A surface loop crowded with lysine and arginine poses an awkward chemical problem: its side chains are flexible and well hydrated, and a binder must repay the cost of ordering and partly drying them. The site considered here, on the DNA N-6-adenine-methyltransferase of Escherichia phage T1, mixes such residues with aromatic ones. Every structure and outcome below is computed, and none has been confirmed by experiment.

Target sequence: MKDFNDIETIDFAETGCSFTREAIASGGYYQALKTPTCKEISGRRYKGTNTPDAVRDLWSTPREVIAYLEGRYGKYDLDAAASEENKVCEKFYSQETNCLKRWWGKNKHVWLNPPYSRPDIFVKKAIEQMEHNNQIDMLLPADNSTAWFTEARQNAAEIIWIEADLTEDIDGNEYARSGRLAFISGETGKAVDGNNKGSVIFIMRELKEGEVQQTHYIPITSICPSVKNKRAKVRKVD

Starting minibinder, 68 residues: RFTRRERERKRRALEAAGTPESRNLAQMLKIMDSESDSEEDERIVEEIQKSLDDDQKDTLWAKIKAIL

Co-folded model of the target and the binder:
Amino acid sequence: MKDFNDIETIDFAETGCSFTREAIASGGYYQALKTPTCKEISGRRYKGTNTPDAVRDLWSTPREVIAYLEGRYGKYDLDAAASEENKVCEKFYSQETNCLKRWWGKNKHVWLNPPYSRPDIFVKKAIEQMEHNNQIDMLLPADNSTAWFTEARQNAAEIIWIEADLTEDIDGNEYARSGRLAFISGETGKAVDGNNKGSVIFIMRELKEGEVQQTHYIPITSICPSVKNKRAKVRKVD
Amino acid sequence: RFTRRERERKRRALEAAGTPESRNLAQMLKIMDSESDSEEDERIVEEIQKSLDDDQKDTLWAKIKAIL
């Protein structure tokens, strides 16, 4: 029983929110890593988050992020961690084909929004695969105190922090829009509530001769213009 | 840490060994070291990777890493 798309790889009731390799189930991406089901998220199993990692693994990237990055760096050749339903380009790897067990090609532009239950193993794979003149644009939580974040940062050519948008209208009213991405639920096809983490995009490629790593802080409204239509909050200025 | 010439010599030895596993490895190395991109090479890589179970993929990839 080693088919991770098999229903027996999903431990719906007995999982204690483990990050073991055997329990990675990413809701259409990768095998279960002994993670809780949606029914098991009624209480916080993990400190510091309202949404367990397994439920987040069901989320897909807003299309505006893809459009922004393709405008900046060119079209994607491969979506390394996708399903037929959420892939961003024609060629993709799924739970069944498993990007961790594959060569991603050479001279490719690759999208990677991996399962967040084990970001460390996807970071290591991306570092391995960038050696083939690939650029891997990897979307990860802004958990900058983790070992895997440090490893990704050390090997990226560019780092994009998605920050809040702070703007002022002509009347002097101030607006603050959260820099948190509204990921798309694989179950409903609609933006999810409950993303309480910021996001960072690592542009994983080898530096060109003379190039130094660049860090960018880009407002969410520059990446996802539709966020401008959400003017629900005006931060009061004293 | 092998030079391109050393990798080519290893590739040719693998071709001469003649097992399915050694031929797959040789073919992967040839495609990885090639300066050209071709749709045929991409199909060959996909066919190789599709033909292997997870243990065989791990073995193939470990051997590739040791050479590249």

Target residues are always marked as such, and all others belong to the binder. At the start, M28, I31 and M32 of helix 2, V45 of helix 3 and W61 of helix 4 gather around target W103. The loop after helix 2 meets target K106 and N107, while E42 and D58 form salt bridges with target K108 and K101, respectively. Each design is made from the running best and compared with it.

For the V45A variant, predicted affinity holds steady. Alanine in helix 3 rests against target W103 as valine does, which suggests that the extra methyl groups add little. The starting design remains the running best.

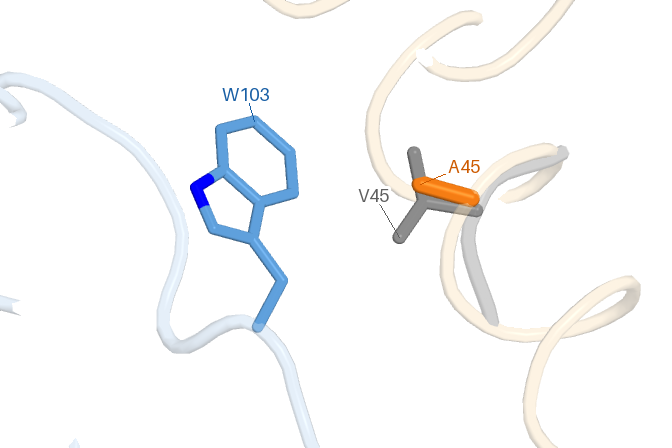
V45A beside target W103, with the old binder overlaid on the new pose, the old side chain gray, the new one orange and the target residue blue. Each close-up shows one of several predicted models, with close polar atoms joined by dashes; the text goes by what most predictions agree on, which may be fewer bonds.

K50D is likely a large improvement. In helix 3, K50 only grazes target R102, whereas aspartate forms a salt bridge with it. Nearby E46 also gains contact with target K91 and a hydrogen bond to target Y93. Replacing a like charge with an opposite one plausibly settles this helix against the basic loop. K50D is carried forward.

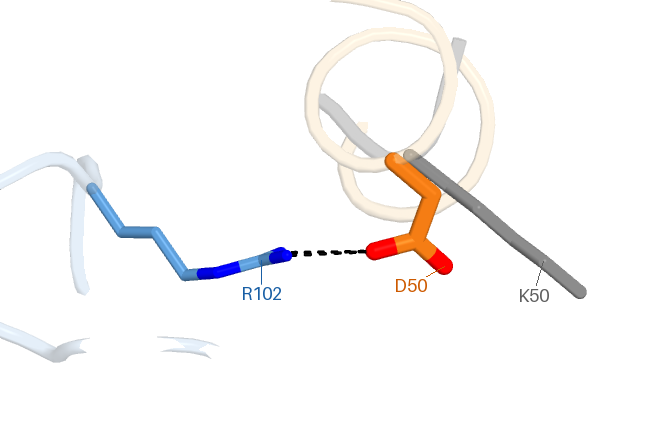
K50D beside target R102.

When S36N is put into the binder, modelled affinity holds. This loop position gives up a backbone hydrogen bond to target K106, but neighbouring D37 gains a salt bridge with the same lysine, perhaps in compensation. The mutation is not kept.

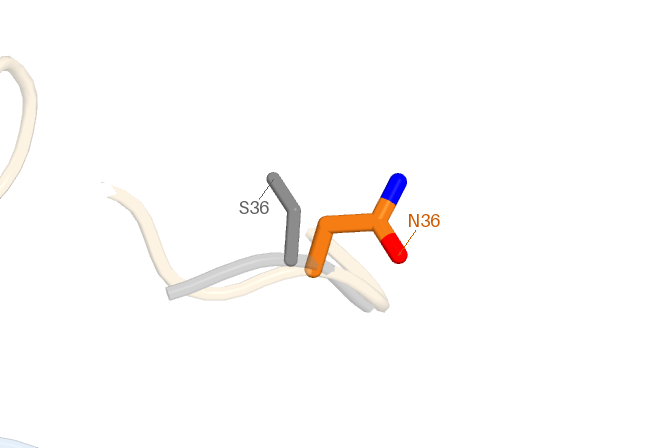
S36N, with no target residue near enough to be drawn.

If the binder acquires R23L/Q27A/D37P, the complex is expected to be more stable. Positions 23 and 27 in helix 2 make no lasting target contact before or after. In the loop, the hydrogen bond from D37 to target N107 gives way to proline lying against target K106. Backbone hydrogen bonds rearrange: I31 and S36 lose theirs to target K106, M32 gains one, and E35 gains one to target N107. Proline may stiffen the loop, and leucine and alanine may favor the helix, but their shares cannot be separated. All three join the running best.

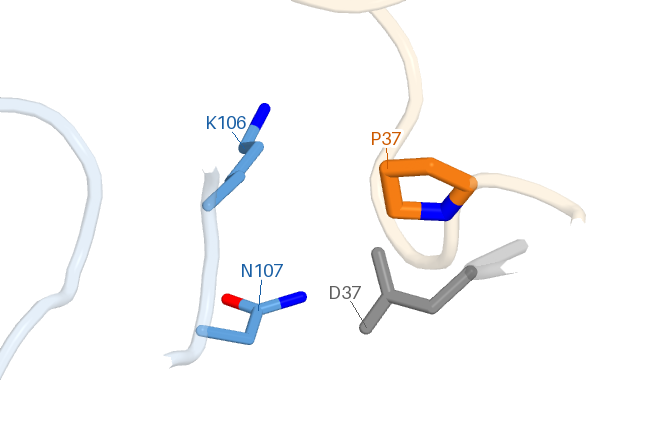
D37P with target K106 and N107.

The predicted interaction between the target and the W61F variant is essentially unaffected. Phenylalanine in helix 4 keeps the packing against target R102 and W103 but cannot donate tryptophan's hydrogen bond to the backbone of target K101. An aromatic ring thus appears to suffice, although new contacts elsewhere may compensate. W61 is retained.

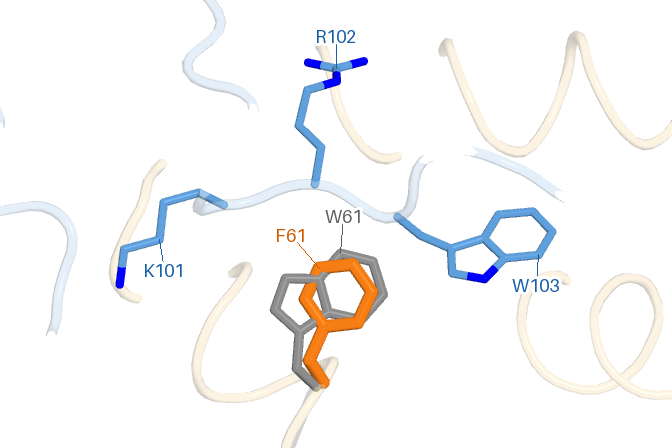
W61F overlaid near target K101, R102 and W103.

After S36N/D50W/K57Q, computed binding deteriorates sharply. Position 36 stays at the fringe of target N107, W50 trades the salt bridge with target R102 for contact with target F92, and position 57 in helix 4 moves its packing from target K101 to R102. The pose shifts, and E46 loses its polar links to target Y93 and R102. Lost charge pairing is a plausible cause, but this design isolates no mutation, and none is kept.

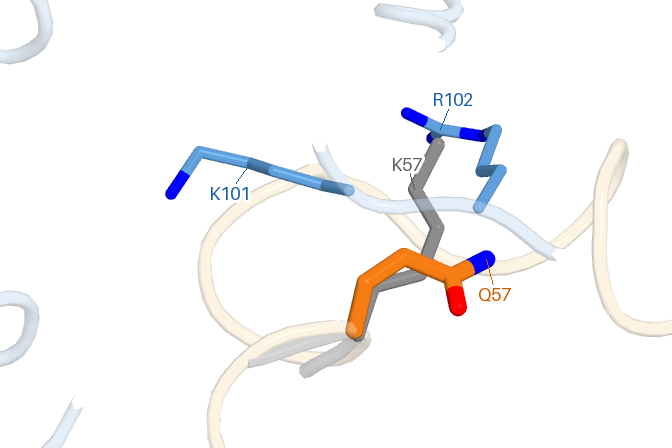
K57Q overlaid near target K101 and R102.

For the S34E variant, predicted affinity is about unchanged. The loop's hydrogen bond to target K106 runs through the backbone and survives the substitution, which may explain the tolerance. The running best keeps S34.

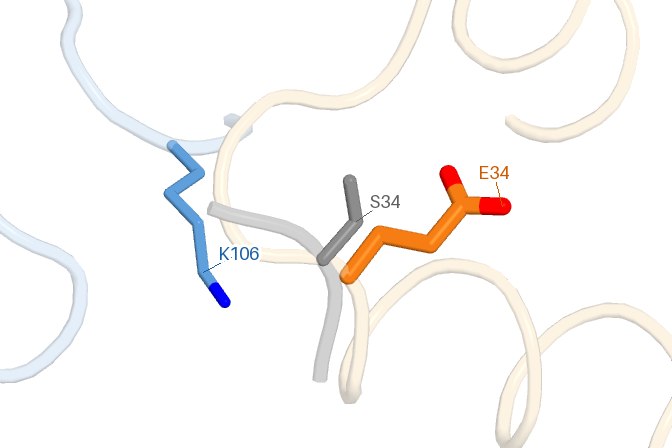
S34E beside target K106.

K57Q alone is predicted to be a large setback. K57 lies along target K101, close to the like charge of target R102, while glutamine scarcely reaches either. E46 also loses its salt bridges with target K91 and R102 and its hydrogen bond to target Y93. The lysine's packing may help position the binder, outweighing the apparent repulsion, and K57 stays.

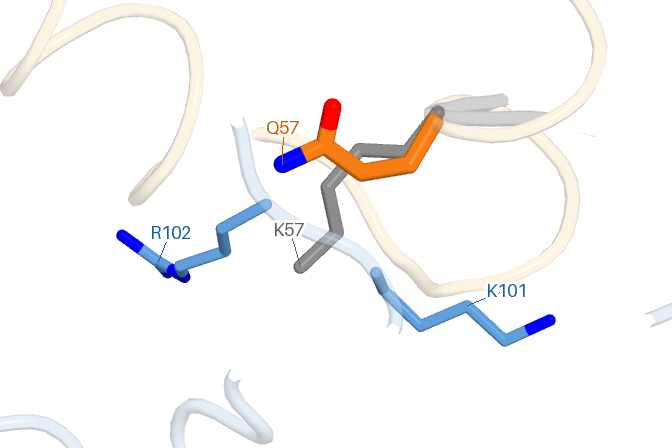
The single mutation K57Q overlaid near target K101 and R102.

When D54Y is introduced, modelled affinity falls. In helix 4, D54 contacts target K101. Tyrosine keeps that contact and adds hydrogen bonds to target N98 and the backbone of target E96, so the contacts do not explain the decline. Removing a negative charge beside a lysine may contribute. The mutation is dropped.

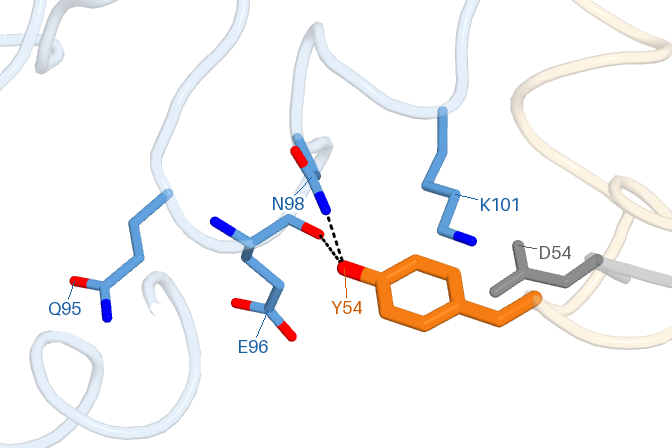
D54Y among target Q95, E96, N98 and K101.

With M32Y, the modelled complex is probably less stable. Tyrosine in helix 2 reproduces methionine's packing against target W103 and H132 and its backbone hydrogen bond to target K106. These contacts offer no clear reason for a loss, and M32 is retained.

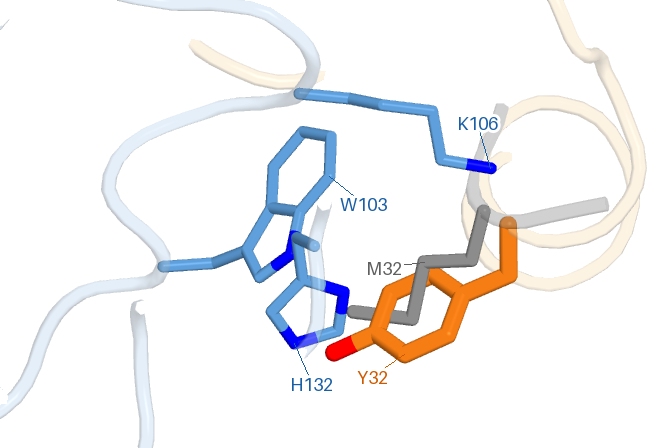
M32Y with target W103, K106 and H132.

The predicted interaction of the E46W variant with the target suffers greatly. From helix 3, E46 forms salt bridges with target K91 and R102 and a hydrogen bond with target Y93. Tryptophan still touches target K91 and Y93 but makes none of these bonds, and P37, Q49 and W61 also lose contacts. A bulky ring in this polar spot may disturb the wider interface. E46 stays.

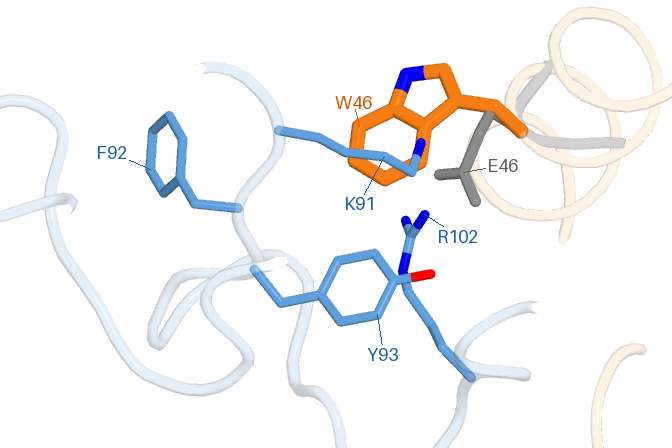
E46W overlaid near target K91, F92, Y93 and R102.

After W61Q, computed binding weakens. Glutamine preserves the hydrogen bond to the backbone of target K101 but loses the packing against target R102 and W103. Phenylalanine does the reverse at no evident cost, so the ring seems to matter more than the hydrogen bond. The running best is unchanged.

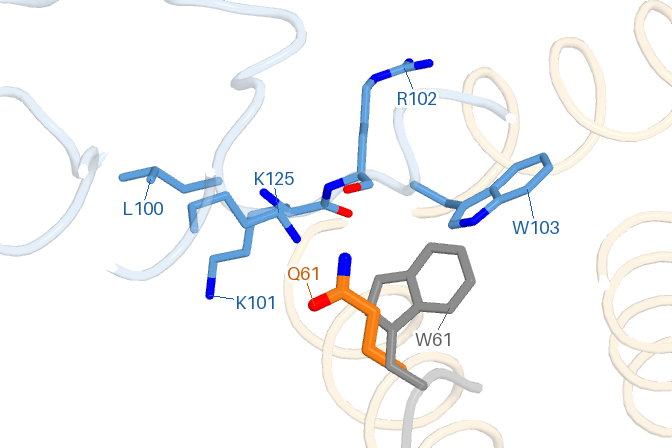
W61Q with target K101, R102 and W103 among its neighbours.

For the D58Q variant, predicted affinity declines. The salt bridge from helix 4 to target K101 disappears, glutamine finds no stable partner, and K57 also leaves that lysine. The carboxylate probably helps hold target K101 against the helix, and D58 is kept.

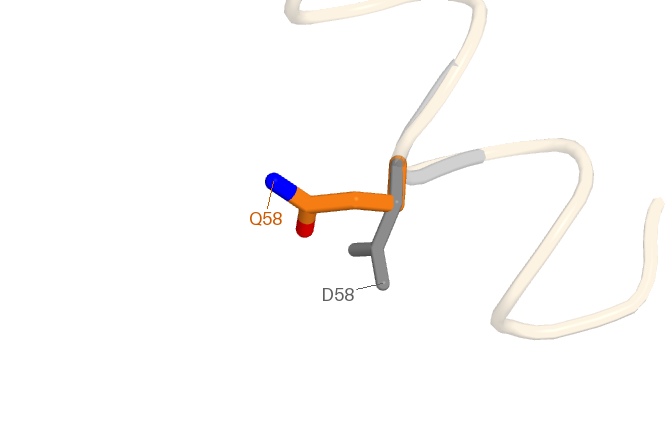
D58Q in overlay, with no target residue close enough to be shown.

D33W/K57Q/W61Y is likely a major setback. Position 33 in helix 2 only brushes target K106 in either form. Q57 gains a hydrogen bond to the backbone of target K101, while Y61 keeps target W103 but exchanges target K101 and R102 for E128 and Q129. As in the earlier designs containing K57Q, E46 loses its bonds to target Y93 and R102. K57Q could suffice to explain the result, leaving the effects of the other two unknown. None is kept.

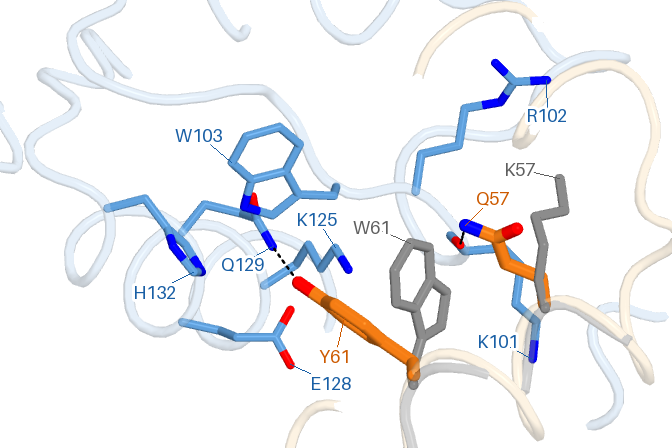
W61Y and K57Q near target K101, R102, W103, E128 and Q129.

When D54E is put into the binder, modelled affinity falls steeply. Glutamate leaves target K101, touching target Q31 and forming a hydrogen bond with target N98. Charge is conserved, so it cannot be the whole requirement here. Both glutamate and tyrosine reach target N98 and fare worse, suggesting that the short reach of aspartate matters. D54 stays.

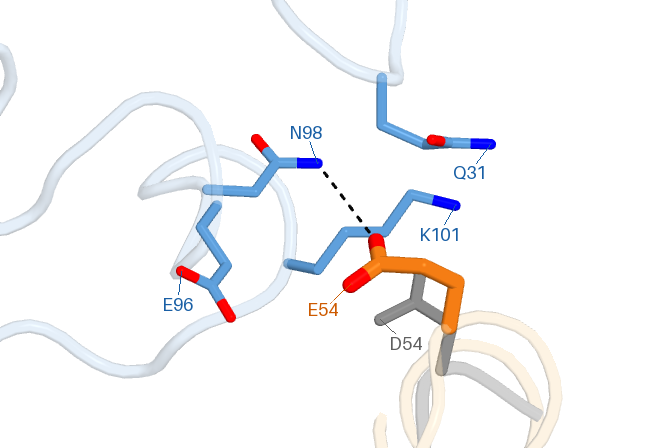
D54E among target Q31, E96, N98 and K101.

If the running best now acquires V45A, the complex is expected to be slightly more stable. Alanine again touches target W103, and E46 gains packing against target Y93, although M28 and Q49 no longer pack against target W103 and M32 leaves target H132. The smaller side chain may let helix 3 settle differently. Since the mutation is neutral in the starting design, its small benefit may depend on context. V45A is carried forward.

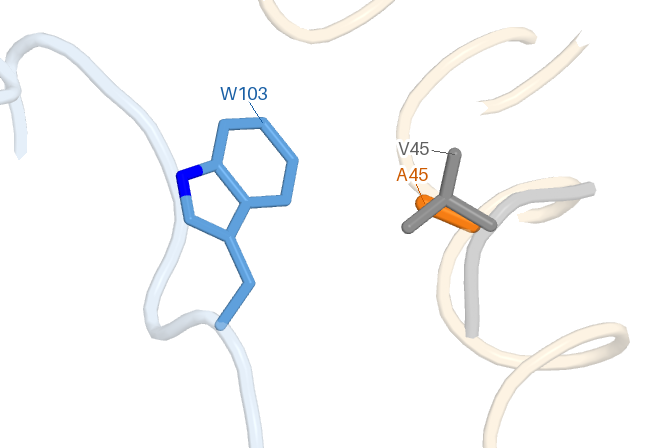
V45A overlaid beside target W103.

The predicted interaction between the target and the S34E/E46W/Q49K variant suffers severely. No reliable pose emerges, so new contacts cannot be assigned. In the running best, Q49 of helix 3 lies against target R102 and forms a hydrogen bond with the backbone of target W103. The earlier single mutations make E46W a likelier cause than S34E, while Q49K is untested alone. The design is set aside.

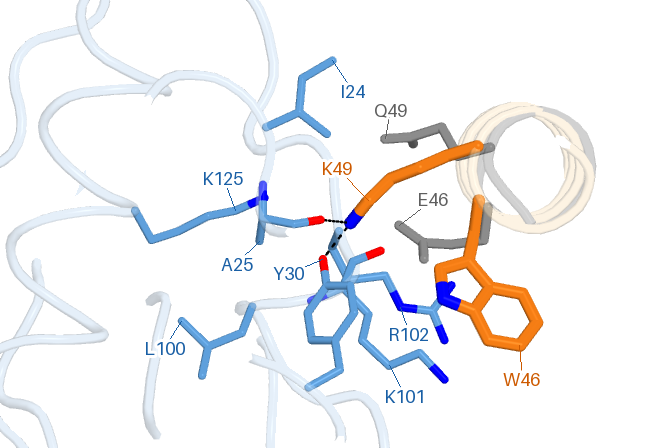
Q49K and E46W overlaid in an uncertain pose, with target Y30, K101 and R102 among the residues drawn.

After E46S, computed binding remains comparable. Serine loses the salt bridges with target K91 and R102 and the hydrogen bond to target Y93. However, the pose shifts, bringing binder F2 against target K2 and I7, and binder E6 against target K2. These contacts may offset the loss, and the contrast with tryptophan suggests that bulk is tolerated less well here than loss of charge. E46S is not kept.

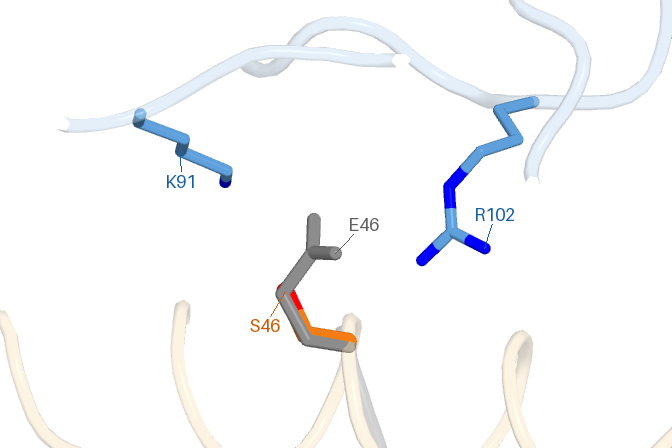
E46S overlaid near target K91 and R102.

The best design overall carries R23L/Q27A/D37P/V45A/K50D. It is predicted to bind far better than the start, with a confidently modelled interface.

Final sequence: RFTRRERERKRRALEAAGTPESLNLAAMLKIMDSESPSEEDERIAEEIQDSLDDDQKDTLWAKIKAIL

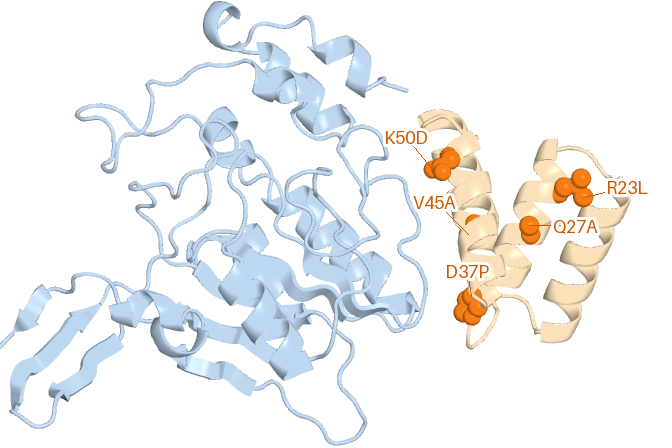
The final complex, with the target pale blue, the binder pale orange and the side chains that differ from the start as orange spheres.

For this target, the predictions favor a nonpolar cluster around target W103, flanked by carboxylates that meet the basic residues. I31, M32, A45 and W61 form the cluster, with a small side chain sufficient at 45 and an aromatic one, tryptophan or phenylalanine, preferred at 61. Aspartate at 50, facing target R102, gives the clearest gain. Target K101 is best served by aspartates at 54 and 58 together with lysine at 57, despite its like charge. E46 links target K91, Y93 and R102, although serine is tolerated in a shifted pose. The binder's loop holds target K106 and N107 largely through backbone hydrogen bonds and accepts some substitution, with P37 supported only as part of R23L/Q27A/D37P. The predictions disfavor lysine at 50, tryptophan at 46, longer side chains at 54, glutamine at 57, 58 or 61, and probably tyrosine at 32.